Scientist: The target is a RinA family phage transcriptional activator from Clostridia: MQQLLYSGGESFIEIKTIERQLIKELKRNGLWNYGKEAITHTLHDIERFKKFITLIQDNAISSEEKYSAAIYVKTFNNSLKLLSNMIDERDFSIFYNYYVLDKNRNIISDALNIDVTTISRTKYKALRVLSIILYPDLNMLDMII

The starting antibody Fv, numbered sequentially along each chain, is: VH: QVQLVQSGAEVKKPGSSVKVSCKASGGQIIFSAISWVRQAPGQGLEWMGWILPVRDKKNYAQKFQGRVIITADESSNTAYMELNSLKSEDTAVYYCAKNLFALPPGSSSLLRLIFDIWGQGTMVTVSS VL: DIVLTQTPLSLPVSLGDQASISCRSSQSLLDSNGNNLLHWYLQKPGQSPKLLIYKASNRFSGVPDRFSGSGSGTDFTLKISRVEAEDLGVYFCSQSLQSYIVTFGAGTKLELK

Computed backbone of the complex, before any changes:
């Protein structure tokens, strides 16, 4: 991935057109989906984030493990801060309440007076922006075309 | 589950200050509005103010403007309320409370303060 | 400021009774989206308040369905269909219609006869 970006300029440009057509064909056949891979990894990272929040208070694990969990939580919060600056406040609130606080769409809909369809679309859109923050290389591969 | 754990009871002299802490566990406060509410003995609930830590945005009830300072520290996941120039009528239990939704204040109907998680309370007694 | 008036201030009951608590606002609590921004909390003896009902009628998670909220505009009611011992305490209404501020009613004490 990184190595491709540092390749010779002419070779990269000439291959780029052929690669775009090949990538289009692979995408049509479901064989080139790095954006979906980034989403999958982001969902796993959110679950790890939530688990590590509870581990920081767990007396059964070592101080070194608590410290590592605290670093991970702080680093992930920095990514969430960046997300909160890149999207509307409402959209970030929907995302955070759904994915981090585990409120279901109906509860969010009732509390915020926003229809369930809008919540579903909005949470996914925010998740996609977070995946770009966390996995820019995977998302860059999907954007080559 | 998010929990809010407050610092212990304090006895203070008139004219002094108190700083009450509110530490969150099981969740992060950085994106949550945290409010402070007090209750004098035998009295009702009195809202004092809130903070949204991610923006360092605050609003204080007019009664406490100039005497209260609400702060938060991300690294310790803790909010603080400092009340200055204490009087005997400030004798109360002081609660921190988390807003139901992670909402930035001031931008939409999402800024409606509804408190789903409360700390256990901190008794502050002001006597000479 | 919006004033919330709760009645009664004290409500003696027997276990199994139906209880009804009123909260009246000096101004309409209906926002431009049709939401009634009135909420109900229960404070049991020696405990911090707990959320029961938000936006007039929505039960908070874990709240038994014997609790129901109703009303609109200026007049709101909390009903308990069959009072249990764990329901005893002080009930507060609150409003969040005013930007960035919260007002509480004086409270209604639900207690045994």
């Amino acid at each position: 991935m990184q190595q491709l970006l540092y390749s010779g300029g002419e070779s990269f440009i000439e291959i780029k057109t052929i690669e775009r057509q090949l990538i289009k064909e692979l995408k049509r056949n479901g064989l080139w989906n790095y954006g979906k891979e980034a989403i999958t990894h982001t969902l796993h990272d959110i679950e790890r984030f939530k688990k590590f929040i509870t581990l920081i208070q767990d007396n059964a694990i070592s101080s070194e493990e608590k410290y590592s969990a605290a670093i991970y939580v702080k680093t992930f919060n920095n990514s969430l801060k960046l997300l909160s600056n890149m999207i509307d406040e409402r959209d970030f609130s929907i995302f955070y309440n759904y994915y981090v606080l585990d409120k279901n769409r109906n509860i969010i809909s009732d509390a915020l007076n926003i229809d369930v369809t809008t919540i579903s679309r909005t949470k996914y859109k925010a998740l996609r922006v977070l995946s770009i923050i966390l996995y820019p290389d995977l998302n860059m591969l999907d954007m080559i075309i | 589950q998010v929990q809010l754990v407050q610092s212990g009871a304090e006895v203070k002299k008139p004219g002094s200050s108190v700083k009450v802490s509110c530490k969150a566990s099981g969740g992060q406060i950085i994106f949550s509005a945290i409010s402070w509410v007090r209750q004098a003995p035998g009295q009702g609930l009195e809202w004092m103010g809130w903070i949204l830590p991610v923006r360092d945005k605050k609003n204080y009830a007019q009664k406490f403007q100039g005497r209260v300072i609400i702060t938060a520290d991300e690294s310790s996941n803790t909010a603080y309320m400092e009340l200055n120039s204490l009087k005997s009528e400030d004798t109360a239990v002081y609660y921190c409370a988390k807003n139901l939704f992670a909402l930035p204040p001031g931008s939409s109907s999402l800024l409606r303060l509804i408190f789903d998680i409360w700390g256990q309370g901190t008794m502050v007694t002001v006597s000479s | 400021d919006i004033v919330l008036t709760q009645t009664p201030l004290s409500l003696p009951v027997s276990l199994g009774d139906q209880a009804s608590i009123s909260c009246r606002s000096s101004q309409s609590l209906l926002d431009s989206n049709g939401n009634n921004l009135l909420h109900w909390y229960l404070q049991k003896p020696g405990q911090s308040p707990k959320l029961l009902i938000y936006k007039a009628s929505n039960r908070f998670s874990g709240v038994p369905d014997r609790f129901s909220g109703s009303g609109s505009g200026t007049d709101f009611t909390l009903k308990i269909s069959r009072v249990e011992a764990e329901d005893l305490g002080v009930y507060f209404c609150s409003q969040s219609l005013q930007s960035y501020i919260v007002t509480f009613g004086a409270g209604t004490k639900l207690e045994l006869k």

Structures and binding outcomes alike come from computed models of the complex, not from measurements.

Does the first trial, H:I30V/H:V54G, make the binder stick better? H: and L: mark its heavy and light chains; target residues have no prefix.

Colleague: H:I30 in CDR-H1 rests against K81, and H:V54 in CDR-H2 grazes K81 and S84. Predicted binding becomes far worse. No reliable placement emerges; trimming nonpolar surface may be responsible, but neither mutation is isolated.

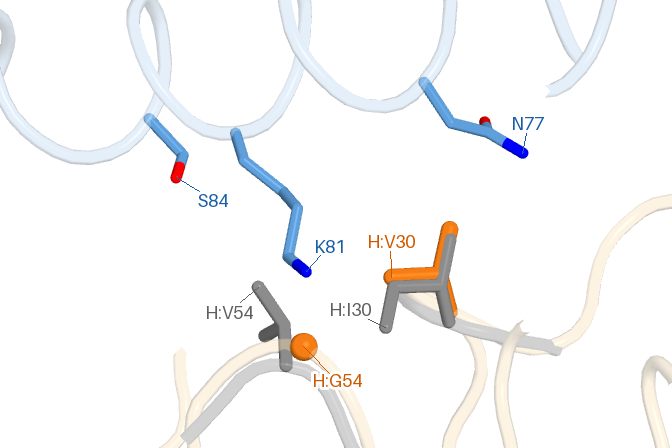
H:I30V/H:V54G near N77, K81 and S84, with old side chains gray, new ones orange and target residues blue. The close-ups each come from a single predicted structure, whose polar contacts are dashed; a bond that most other predictions lack is treated as absent in the text.

Scientist: Would you expect H:S107N/L:K55L to help engagement?

Colleague: H:S107 in CDR-H3 touches E89, while L:K55 in CDR-L2 hydrogen-bonds to the backbone of D110 and A111. The pair should hinder engagement. H:N107 has no lasting contact, and L:L55 merely leans on D110. Other contacts come and go, but losing the lysine's hydrogen bonds plausibly contributes.

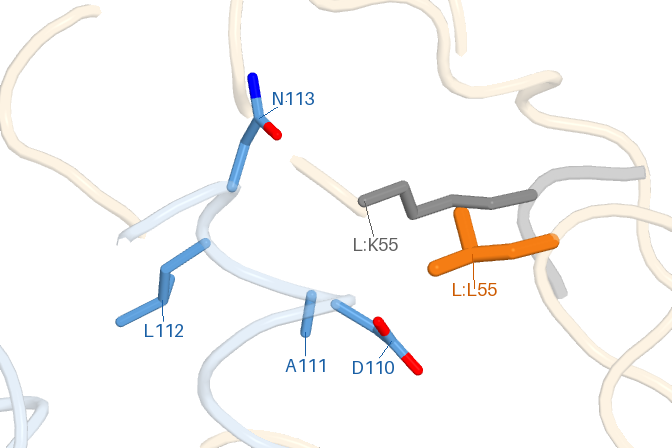
L:K55L beside D110, A111, L112 and N113.

Scientist: Is H:F31S an improvement over the reference, still the starting design?

Colleague: H:F31 in CDR-H1 nestles among L80, K81, F92 and Y96. The prediction is a large step backward. The binding arrangement becomes uncertain, probably because serine cannot fill that largely hydrophobic pocket.

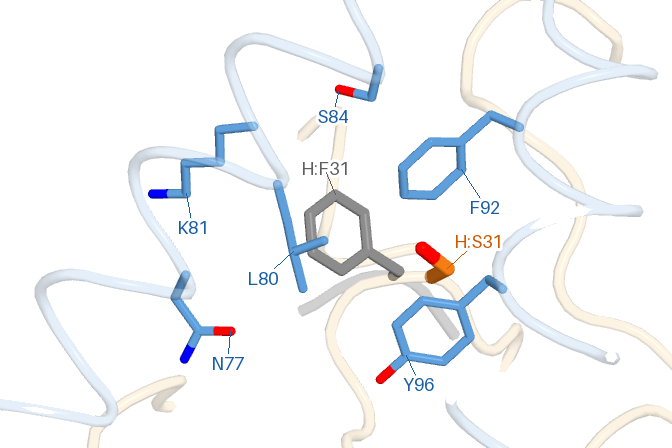
H:F31S among L80, K81, F92 and Y96.

Scientist: Would binding be better or worse after H:F31Y/H:S107N?

Colleague: These replace the same pocket phenylalanine and the serine against E89. Far worse, the models suggest, with no dependable placement. Tyrosine's hydroxyl may be costly to bury, though H:S107N could share the blame.

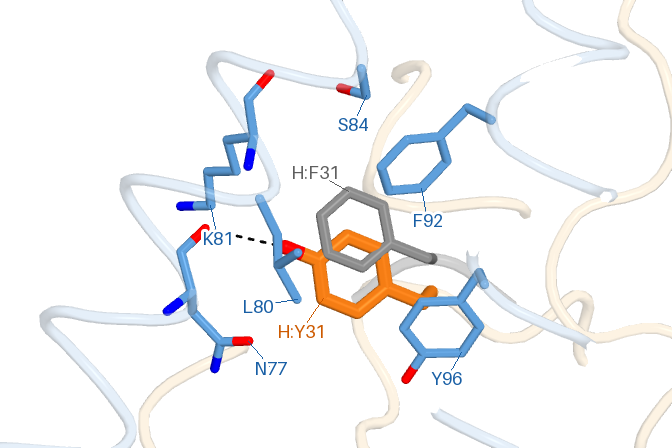
H:F31Y among L80, K81, F92 and Y96.

Scientist: Does H:G26F/H:I30N make the binder hold more tightly?

Colleague: In CDR-H1, H:G26 brushes I53 and H:I30 lies against K81. Modelled binding is far worse. The new contacts are unresolved; phenylalanine might crowd the loop, or polar asparagine might suit the hydrocarbon stem of K81 poorly.

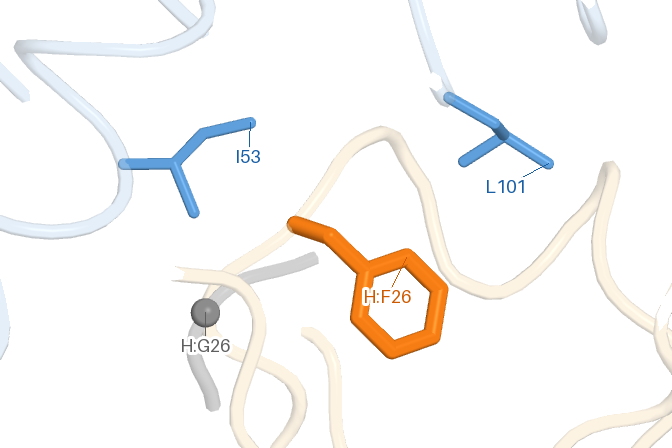
H:G26F near I53 and L101.

Scientist: Should H:A102T/H:L110Y help the binder engage?

Colleague: In CDR-H3, H:A102 touches Y96 while its backbone hydrogen-bonds to S93 and N97, and H:L110 meets L112. Engagement should suffer. H:T102 only skims its neighbors, without those bonds, and H:Y110 finds no consistent partner. Branched threonine may keep the backbone from approaching closely.

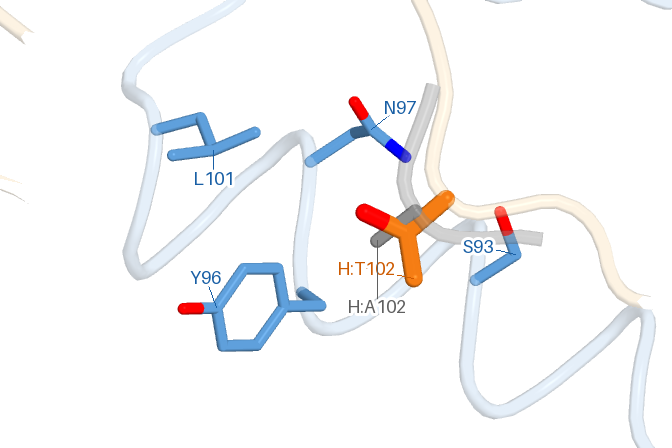
H:A102T beside S93, Y96, N97 and L101.

Scientist: Does L:K55E improve on the reference?

Colleague: This lysine donates hydrogen bonds to the D110 and A111 backbone. It's a large predicted step backward, leaving no trustworthy arrangement. Glutamate cannot donate those bonds, and D110 probably repels it.

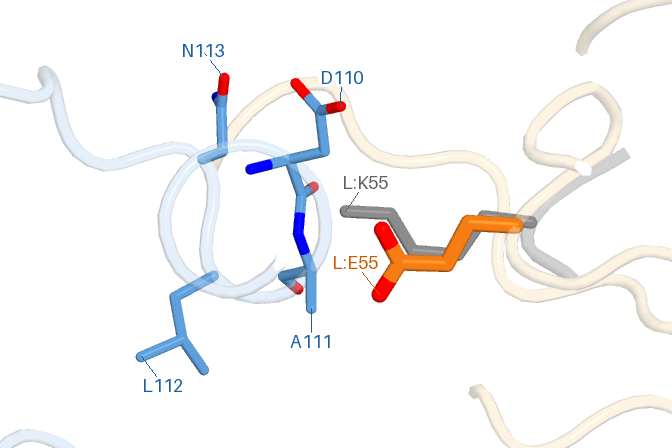
L:K55E beside D110, A111, L112 and N113.

Scientist: Better or worse after H:R55V?

Colleague: H:R55 in CDR-H2 hydrogen-bonds to S84, including its backbone, and to N85. Much worse, by prediction. The complex is poorly defined, presumably because valine has neither arginine's reach nor its hydrogen-bond donors.

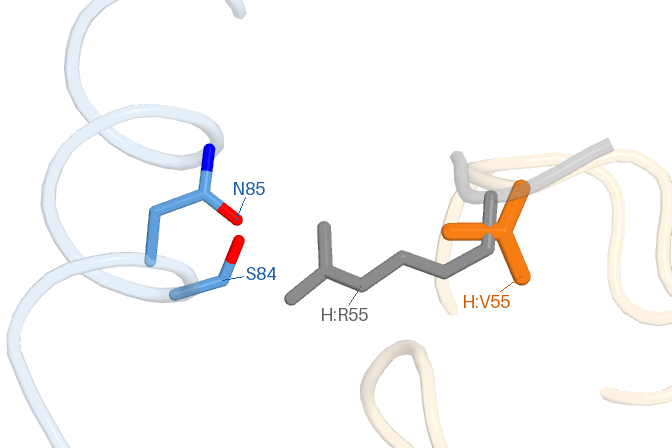
H:R55V beside S84 and N85.

Scientist: Does H:L100V make the binder stick better?

Colleague: H:L100 in CDR-H3 hydrogen-bonds through its backbone to K103. Computed binding is far worse, with no settled placement. That contact doesn't explain the result, since valine keeps the backbone atoms; branching nearer the backbone might alter the loop.

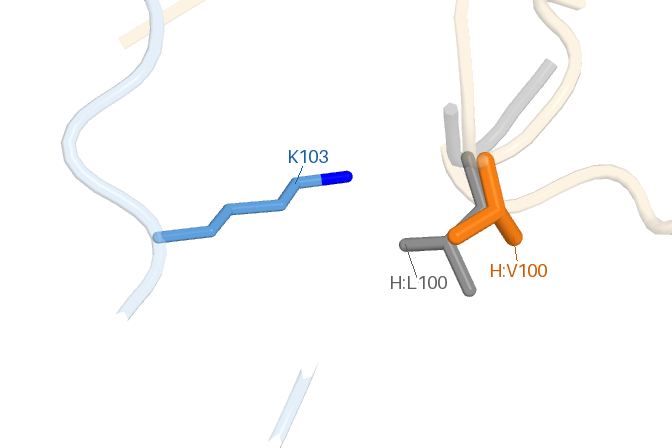
H:L100V beside K103.

Scientist: Would you expect H:L100F/H:F101I to aid engagement?

Colleague: H:L100 has that bond to K103, and neighboring H:F101 contacts N97, K103, I107, I108 and A111. Yes, it should help greatly, and this becomes the reference. H:F100 keeps the bond and lies against K103, I107 and A111. H:I101 meets N97, K103, A111 and L112, although H:L110 leaves L112. Together they may cover this mostly nonpolar patch better, but neither earns the credit alone.

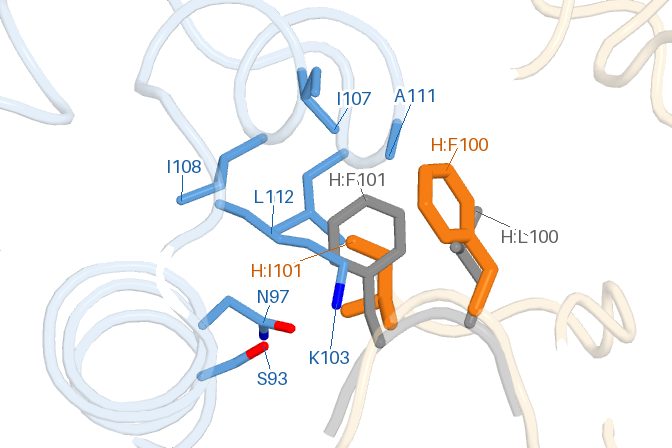
H:L100F/H:F101I among N97, K103, I107, A111 and L112.

Scientist: Is H:L103Q/H:P104I an improvement over that reference?

Colleague: Further along CDR-H3, H:L103 touches F92 and H:P104 touches E89. Yes, a predicted improvement, and both are carried forward. H:Q103 now meets L112, while H:I104 contacts E89 and F92 and takes over the backbone hydrogen bond to S93 from H:A102. Replacing proline frees a backbone NH, which may permit this rearrangement.

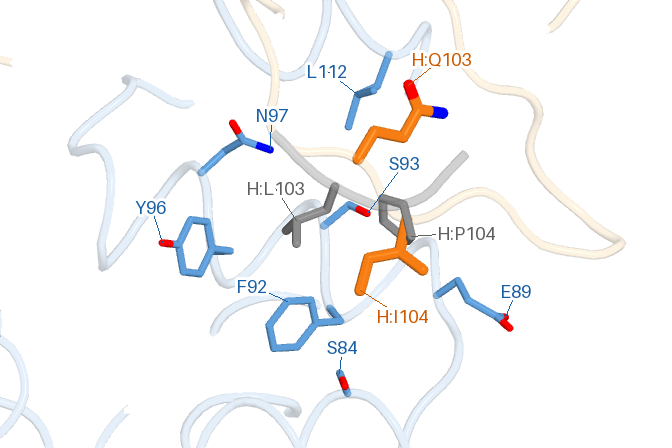
H:L103Q/H:P104I near E89, F92, S93 and L112.

Scientist: Would it bind better or worse after H:I30L?

Colleague: H:I30 still rests on K81. Better, in the models, so this joins the reference. H:L30 reaches both N77 and K81, while hydrogen bonds appear from the H:G26 backbone to Q57 and from H:Q28 to Y96. Leucine stays hydrophobic but branches further out, which perhaps seats CDR-H1 more comfortably.

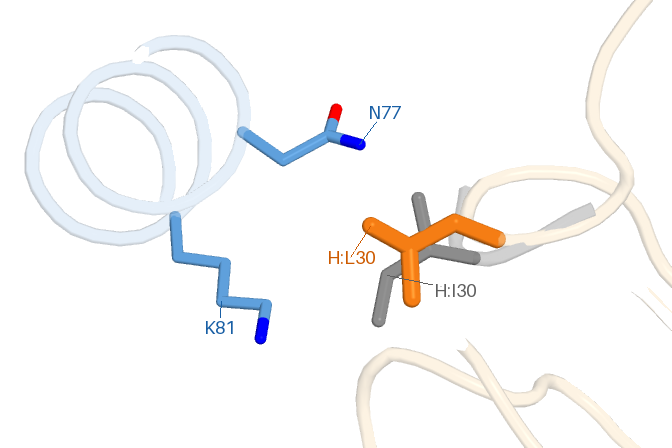
H:I30L beside N77 and K81.

Scientist: Does H:F31V/H:P105E strengthen the hold?

Colleague: H:F31 fills its pocket, and H:P105 in CDR-H3 grazes E89. Predicted binding is far worse. H:V31 retains F92 and Y96 but loses L80 and K81, and H:R55 drops a bond to S84. H:E105 only brushes E89. An underfilled pocket seems likely, possibly compounded by charge repulsion.

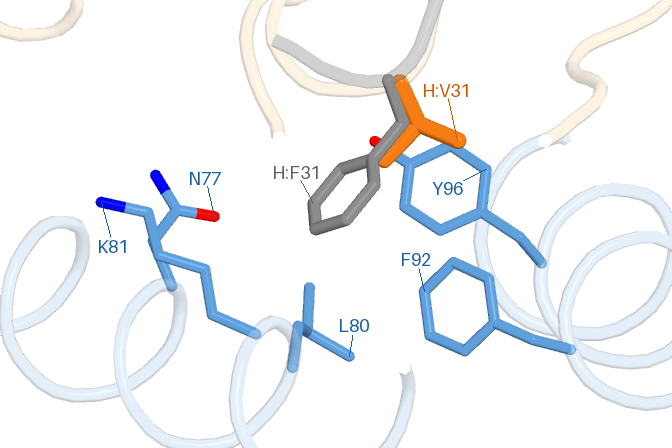
H:F31V among L80, K81, F92 and Y96.

Scientist: Would you expect H:F31L/H:P105D to help engagement?

Colleague: Again these replace the pocket ring and the proline skimming E89. They should hinder it greatly. H:L31 also loses L80 and K81, H:D105 hardly meets E89, and H:R55 loses its bond to N85. Hydrophobicity without the ring's shape may be insufficient, though the added acid confounds that reading.

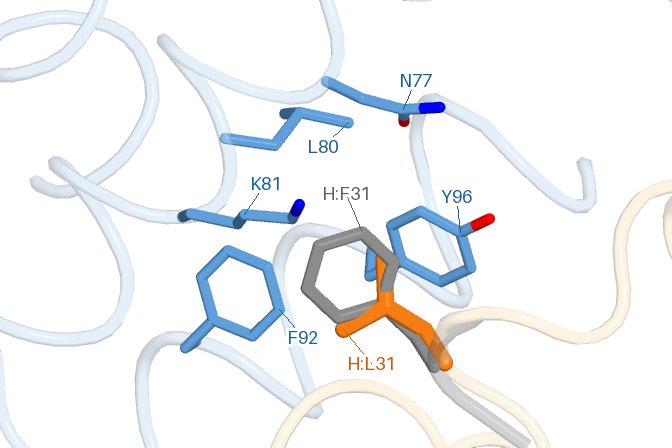
H:F31L among L80, K81, F92 and Y96.

Scientist: Which design comes out best overall?

Colleague: The one carrying H:I30L/H:L100F/H:F101I/H:L103Q/H:P104I, predicted to bind far better than the start, with a confidently modelled interface: VH: QVQLVQSGAEVKKPGSSVKVSCKASGGQILFSAISWVRQAPGQGLEWMGWILPVRDKKNYAQKFQGRVIITADESSNTAYMELNSLKSEDTAVYYCAKNFIAQIPGSSSLLRLIFDIWGQGTMVTVSS VL: DIVLTQTPLSLPVSLGDQASISCRSSQSLLDSNGNNLLHWYLQKPGQSPKLLIYKASNRFSGVPDRFSGSGSGTDFTLKISRVEAEDLGVYFCSQSLQSYIVTFGAGTKLELK

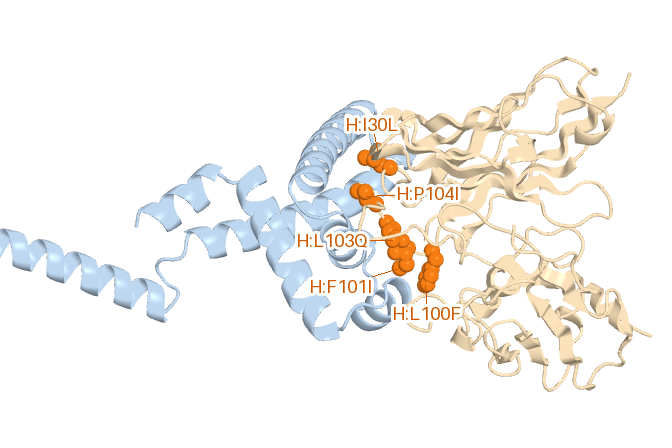
The final complex, with the target pale blue, the binder pale orange and side chains differing from the start as orange spheres.

Scientist: So what does this target want from a binder?

Colleague: The predictions favor closely fitted hydrophobic side chains against its helices: H:F31 among L80, K81, F92 and Y96, and H:L30 along N77 and K81. In CDR-H3 they favor H:F100 with H:I101 around K103, I107 and A111, and H:Q103 with H:I104, the latter against E89 and F92. Each is supported only as a pair. A small H:A102 appears to let the backbone bond to N97.

Around this core, they favor long hydrogen-bond donors: H:R55 for S84 and N85, and L:K55 for the D110 backbone. Framework H:E74 forms salt bridges with K74 and K81, though no trial varies it.

They disfavor stripping those donors, serine at H:31 and valine at H:100. On the weaker evidence of paired mutations, they also discourage other replacements of H:F31, smaller or polar residues at H:30, and acids at H:105 near E89.